User: How does a binder cover a site where greasy and aromatic side chains on strands lie beside charged loops? The target is a DUF4625 domain-containing protein from Flammeovirga, possibly just one domain of it, and the binder is a nanobody.

Target: MKKHLLKNYLFLIIVLFGSVGCQDNDEFQKELVQIYEIETDHIIEEDTTEYLGLNASFSYIDFAYLRVDIKPTDEATQHWNSTFIYDDLTEYEFHGQYSIPKDASGEYEIILYLSDKNGYQTQLSQTFRLEEH

Starting nanobody: DVQLVESGGGLVQAGGSLGLSCAASGTIGKIFIMGWYRQAPGKQREMVATSFSNGVTRYADSAKGRFTISRDNAKNTVYLQMNSLKPEDTAVYYCNYVMGSSTTPVEEYWGQGTQVTVSS

Backbone model:
Amino acid sequence: MKKHLLKNYLFLIIVLFGSVGCQDNDEFQKELVQIYEIETDHIIEEDTTEYLGLNASFSYIDFAYLRVDIKPTDEATQHWNSTFIYDDLTEYEFHGQYSIPKDASGEYEIILYLSDKNGYQTQLSQTFRLEEH
Amino acid sequence: DVQLVESGGGLVQAGGSLGLSCAASGTIGKIFIMGWYRQAPGKQREMVATSFSNGVTRYADSAKGRFTISRDNAKNTVYLQMNSLKPEDTAVYYCNYVMGSSTTPVEEYWGQGTQVTVSS
């Protein structure tokens, strides 16, 4: 099992670097485009305005875009379906803030899609629940 | 608001070529994605090609090597060059733009479609 991964990894490295096969490199470029974690917070401001706070951390080689989708699951009482695109991030930490629709309750999903200019992509999602009221 | 208008569709024999274009007019914000989708009779609408604001392109497997997406940002126009057309490419082709601002949700806009028919 480990030998299969190392064989494929080593073959790719040898093809990319030609005659440099004696320099073993255990990292794949795919593994450098990752979303490590998603944390959501429920934020209530002084005027009772409510927001979903998003904190996430990434790695990438050559950033292309981050897409953030918020959508209902079957348990949501109100359609909240929003998409945000960020094509100008320069850091590996991200914070977003998204207005929660009035009277939204139930379960929702937030999905992050990270893409780099070399064509590598990854995604990670988290569900969160909004209480009635 | 925003209107998308496709043109360039028509009837062509298998092995032929067609070029599609789609121009956006109205209140144009930042365009993040310009894309082409198609829907054959009795099938779901499917992605054919997309172009991101940073120059990245994506193609469906069925389009790779035969179709080329390009864009002219100054004219808010996207193009699809279709070569080596096959009868199974017969469909209504729709352009799709994803627009927004840095702080608001993006919106999708669709054209009304242009028919492409490839005879065997």
């Amino acid at each position: 099992m480990k030998k299969h991964l190392l064989k494929n990894y080593l073959f790719l490295i040898i093809v990319l670097f030609g005659s440099v096969g004696c320099q073993d490199n255990d990292e794949f470029q795919k593994e450098l485009v990752q979303i490590y974690e998603i944390e959501t917070d429920h934020i209530i401001e002084e005027d009772t305005t409510e927001y979903l706070g998003l904190n996430a951390s990434f790695s990438y080689i050559d950033f292309a875009y981050l897409r953030v989708d918020i959508k209902p699951t079957d348990e949501a009482t109100q359609h909240w379906n929003s998409t945000f695109i960020y094509d100008d991030l320069t850091e590996y930490e991200f914070h977003g803030q998204y207005s929660i629709p009035k009277d939204a309750s139930g379960e929702y999903e937030i999905i992050l899609y990270l893409s780099d200019k070399n064509g590598y992509q990854t995604q990670l999602s988290q569900t969160f629940r909004l209480e009635e009221h | 608001d925003v209107q998308l208008v496709e043109s360039g569709g028509g009837l062509v024999q298998a092995g032929g070529s067609l070029g599609l274009s789609c121009a956006a007019s109205g209140t144009i914000g930042k365009i993040f994605i310009m894309g082409w989708y198609r829907q054959a009779p009795g099938k779901q609408r499917e992605m054919v090609a997309t172009s991101f604001s940073n120059g990245v392109t994506r193609y469906a497997d069925s389009a790779k090597g035969r179709f080329t997406i390009s864009r002219d940002n100054a004219k808010n126009t996207v193009y699809l060059q279709m070569n080596s057309l096959k009868p199974e490419d017969t469909a209504v082709y729709y352009c799709n733009y994803v627009m927004g601002s840095s702080t608001t949700p993006v919106e999708e806009y669709w054209g009304q479609g242009t028919q492409v028919t490839v005879s065997s």

Expert: It has to shield nonpolar surface from water while giving partners to any polar groups it buries. Every structure and outcome here is computed, with nothing measured. Numbering is sequential along each chain, with no antibody scheme. Each candidate edits the baseline, the best design so far.

User: The first candidate changes Phe32 to Asn in CDR1 and Ser53 to His in CDR2. Phe32 rests against target Ile85 and Asp87, and Ser53 hydrogen-bonds to that aspartate.

Expert: The pair is far inferior by the score and is dropped. No reliable binding arrangement emerges. Losing the ring, the hydroxyl or both could be responsible.

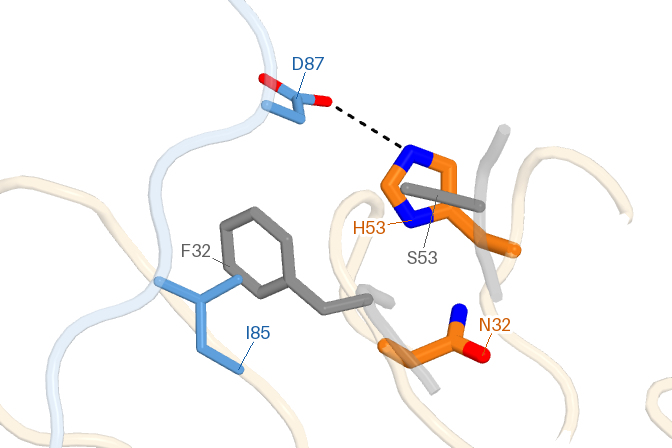
Phe32 to Asn and Ser53 to His near target Ile85 and Asp87, with old side chains gray, new ones orange and target residues blue. The close-ups each come from a single predicted structure, whose polar contacts are dashed; some don't hold up in repeat predictions, and the text doesn't count them.

User: What about Phe52 to Arg? This CDR2 ring lies against target Tyr65.

Expert: That is predicted to destabilize the complex greatly, so Phe52 stays. The nanobody's placement becomes uncertain. Arginine can stack on tyrosine, but this spot probably prefers a broad, uncharged surface.

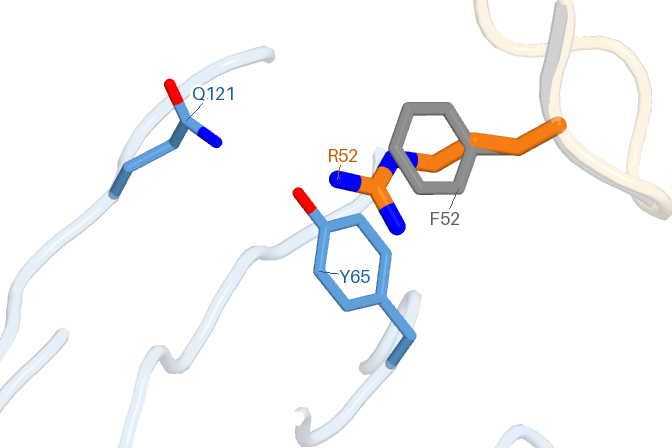
Phe52 to Arg, overlaid on the earlier pose, with target Tyr65 and Gln121.

User: Take Phe32 to Arg with Thr104 to Val in CDR3. Phe32 covers target Ile85 and Asp87, while Thr104 only grazes target Phe84.

Expert: By the score this is far inferior, and neither edit is kept. There is no dependable pose to inspect. Any attraction to Asp87 may not repay uncovering Ile85, though the valine could also contribute.

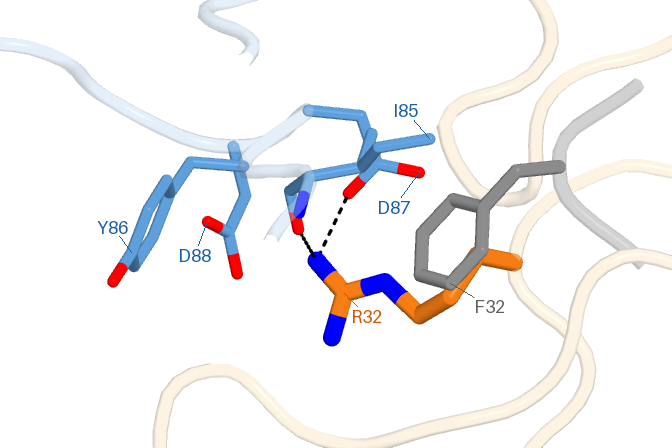
Phe32 to Arg beside target Ile85, Tyr86, Asp87 and Asp88.

User: And Phe52 to Trp with Ser102 to Arg? Phe52 meets target Tyr65, and Ser102 in CDR3 brushes target Tyr86.

Expert: Together they are predicted to stabilize the complex, and both enter the baseline. Trp52 keeps the Tyr65 contact, and Arg102 lies along Tyr86. Both larger side chains plausibly cover more aromatic surface, but their shares cannot be separated here.

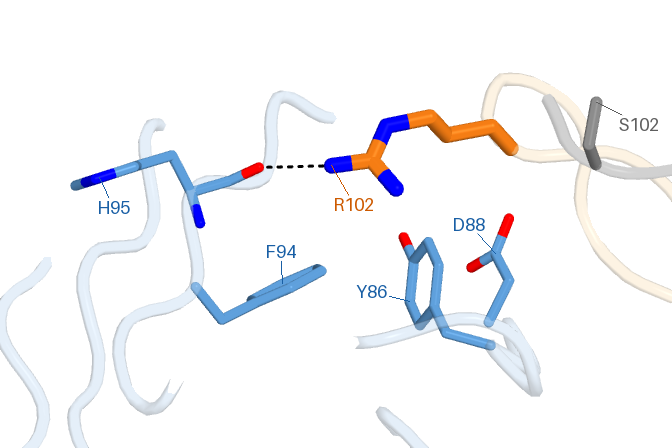
Ser102 to Arg among target Tyr86, Asp88, Phe94 and His95.

User: Pro105 in CDR3 sits against target Ser82 and Phe84. How does Pro105 to Glu fare?

Expert: It is inferior by the score, so proline remains. Glu105 hydrogen-bonds to Ser82 and still touches Phe84, but the pose moves and binder Arg102 leaves target Tyr86. Proline's rigidity may hold the loop in a shape worth more than the new bond.

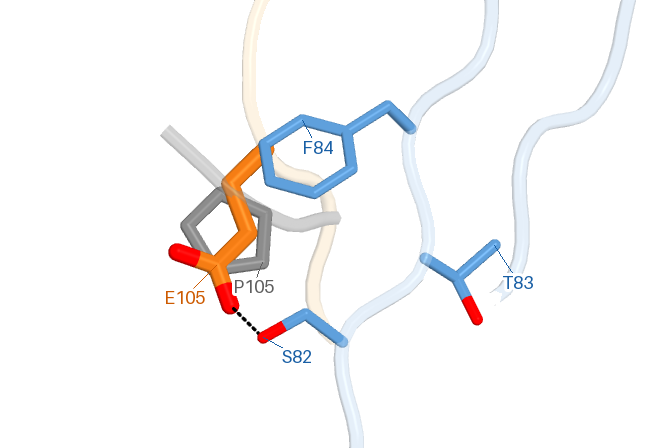
Pro105 to Glu with target Ser82, Thr83 and Phe84.

User: Suppose we change Arg102 to Leu, where the arginine contacts target Tyr86.

Expert: The edit is predicted to destabilize the complex and is discarded. Leucine still touches Tyr86, but the nanobody shifts, and its Asn54 trades a hydrogen bond to the target's Ala64 backbone for a backbone hydrogen bond with Tyr65. With target Asp88 nearby, arginine's charge and reach probably add something beyond nonpolar contact.

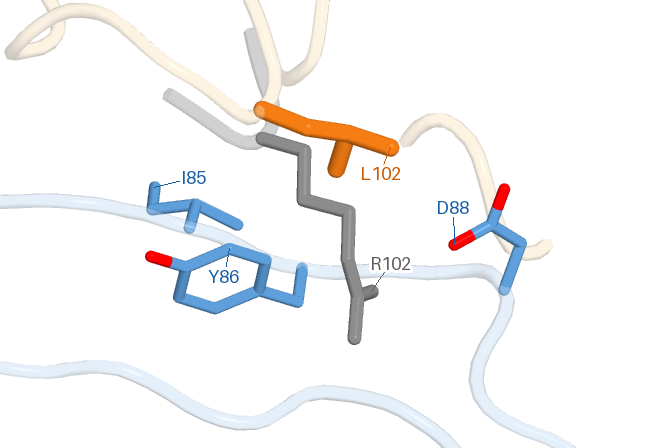
Arg102 to Leu, the old binder overlaid on the new pose, with target Ile85, Tyr86 and Asp88.

User: What happens with Ser53 to Leu, given serine's hydrogen bond to target Asp87?

Expert: The score rates it inferior, and serine stays. Leu53 only skims Asp87 in a shifted pose. The likely cost is a carboxylate deprived of its hydrogen-bond donor.

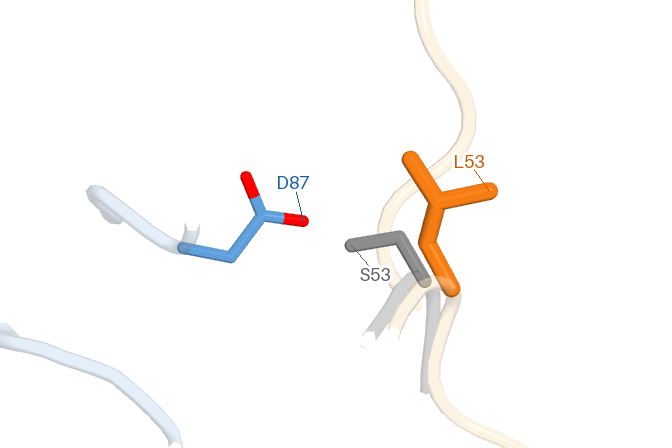
Ser53 to Leu beside target Asp87.

User: Arg58 in CDR2 has no consistent target contact. What does Arg58 to Lys do?

Expert: It is about level by the score, leaving the baseline unchanged. Lys58 lightly brushes target Tyr65 and Gln121. Exchanging one flexible, loosely engaged cation for another apparently matters little.

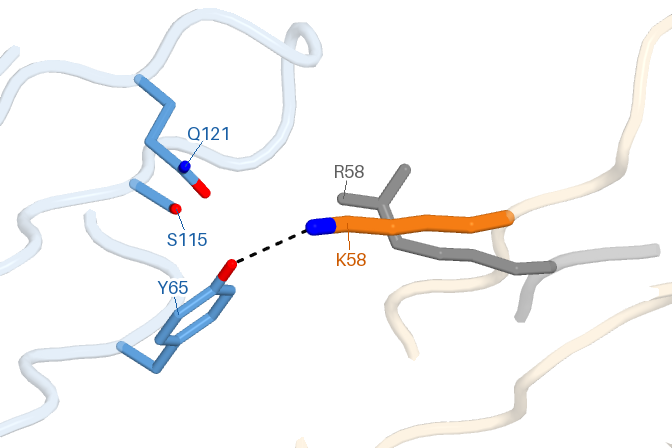
Arg58 to Lys near target Tyr65, Ser115 and Gln121.

User: Consider Asn54 to Leu in CDR2. The asparagine hydrogen-bonds to the backbone of target Ala64 and leans on target Lys117.

Expert: This is predicted to stabilize the complex, and it joins the baseline. Leu54 nestles against target Ala64, Asp87 and Lys117, while the pose adjusts and binder Arg102 reaches target Asp88. Even charged residues have nonpolar stems, and covering these along with the alanine may outweigh the lost bond.

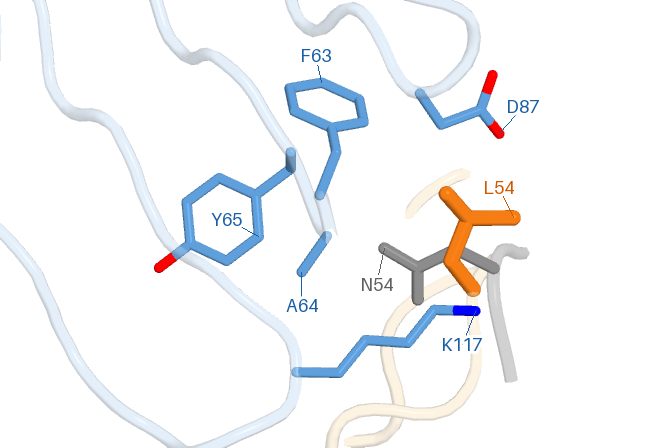
Asn54 to Leu among target Phe63, Ala64, Tyr65, Asp87 and Lys117.

User: In this baseline, Arg58 hydrogen-bonds to target Tyr65 and Gln121. What about Arg58 to Tyr?

Expert: Tyrosine is superior by the score and is carried forward. Those bonds go, the pose shifts, and the ring settles against target Gly18. Glycine has no side chain, so its backbone may suit a flat ring better than a flexible cation.

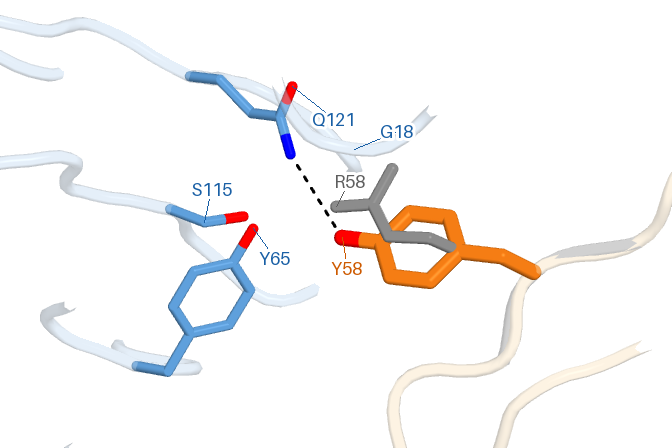
Arg58 to Tyr, the old binder overlaid on the new pose, with target Gly18, Tyr65, Ser115 and Gln121.

User: Ile33 in CDR1 now touches target Ile85. How does Ile33 to Lys compare?

Expert: A large destabilization is predicted, so Ile33 is retained. The nanobody moves, and Lys33 finds no lasting target partner. A charge probably fits poorly where nonpolar side chains had been shielding each other.

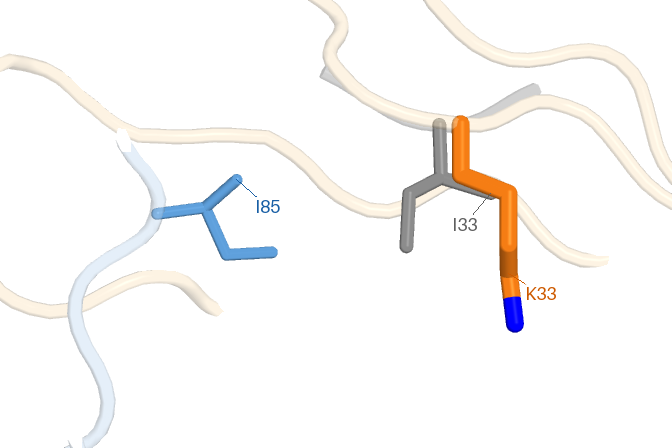
Ile33 to Lys beside target Ile85.

User: What of Phe32 to Ile with Trp52 to Leu? Phe32 contacts target Ile85 and Asp87, and Trp52 spans target Tyr65 and Ile85.

Expert: The combination is far inferior by the score, and both rings stay. Ile32 keeps only Ile85, and Leu52 only Tyr65. Elsewhere, binder Ile33, Leu54 and Arg102 lose touch with target Ile85, Phe63 and Asp88, respectively. Size and shape seem to matter beyond hydrophobicity, though neither edit is isolated.

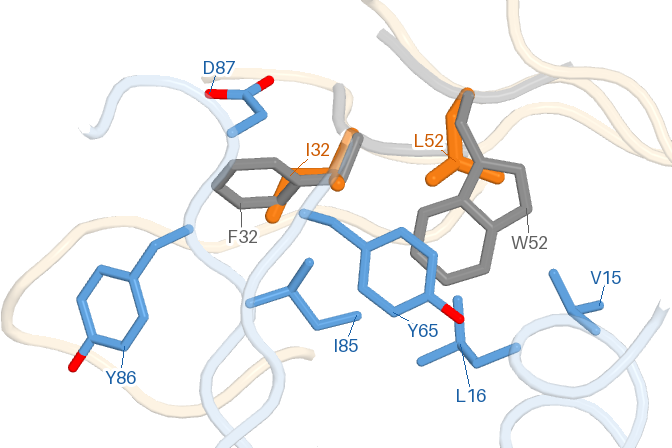
Phe32 to Ile and Trp52 to Leu with target Val15, Leu16, Tyr65, Ile85, Tyr86 and Asp87.

User: Glu107 in CDR3 does not consistently touch the target. What follows from Glu107 to Asp?

Expert: Predicted stability is essentially unchanged, and the baseline stands. Asp107 is equally unengaged, which probably explains the indifference. Binder Tyr58 gains a hydrogen bond to target Ser115, without evident benefit.

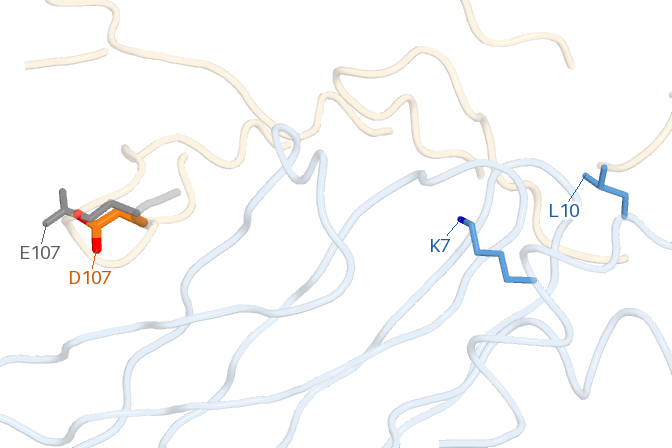
Glu107 to Asp with target Lys7 and Leu10.

User: Its neighbor Glu108 also lacks a regular target partner. And Glu108 to Trp?

Expert: The score is about the same, so the edit is not adopted. Trp108 meets target Thr83, the pose shifts, and binder Tyr58 touches target Tyr65 and hydrogen-bonds to Ser115. The contacts do not explain why these additions bring no gain.

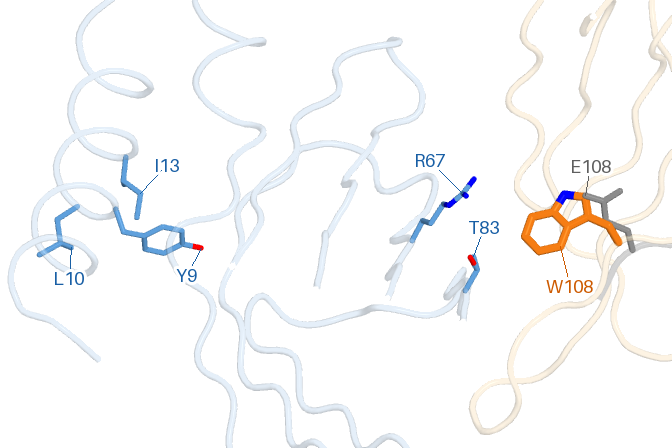
Glu108 to Trp with target Tyr9, Leu10, Ile13, Arg67 and Thr83.

User: Val106 in CDR3 lies against target Thr83 and Ile85, and its backbone hydrogen-bonds to that of Thr83. What about Val106 to Phe?

Expert: It is predicted to destabilize the complex severely, and valine stays. No trustworthy pose results. Valine favors an extended backbone, and a bulky ring may crowd the target strand enough to prevent pairing.

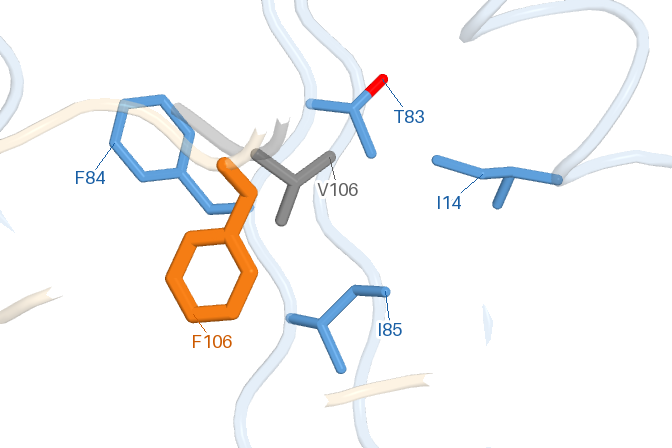
Val106 to Phe, overlaid on the earlier pose, with target Ile14, Thr83, Phe84 and Ile85.

User: Which design comes out best overall?

Expert: The one carrying Phe52 to Trp, Asn54 to Leu, Arg58 to Tyr and Ser102 to Arg. It is far superior to the start by the score, with a confidently predicted interface.

Final nanobody: DVQLVESGGGLVQAGGSLGLSCAASGTIGKIFIMGWYRQAPGKQREMVATSWSLGVTYYADSAKGRFTISRDNAKNTVYLQMNSLKPEDTAVYYCNYVMGSRTTPVEEYWGQGTQVTVSS

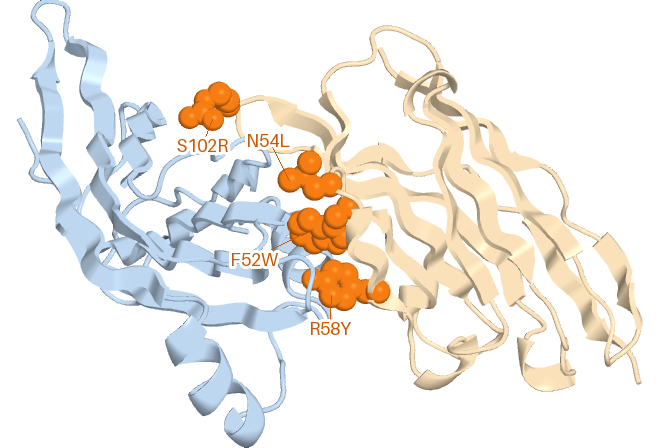
The whole final complex, with the target pale blue, the binder pale orange and side chains that differ from the start as orange spheres.

User: So what does this target want from a binder?

Expert: The predictions favor nonpolar cover around target Ile85 and Tyr65, supplied by binder Phe32, Ile33, Trp52 and Val106. The case for rings at 32 and 52 rests partly on paired edits. In CDR3, compact Val106 pairs with the backbone of target Thr83, while rigid Pro105 meets target Ser82 and Phe84.

The target's acidic loop suits polar partners. Binder Ser53 hydrogen-bonds to Asp87, binder Lys30, never varied, forms a salt bridge with it, and binder Arg102 forms another with Asp88 while lying against Tyr86. The predictions also favor leucine at binder position 54, against target Phe63, Ala64 and Asp87 with a backbone hydrogen bond to Lys117, and tyrosine at 58, over target Gly18.

On the binder, they argue against positive charge at 33 or 52, glutamate at 105, leucine at 53 or 102, a bulky ring at 106, and shrinking the rings at 32 and 52 together.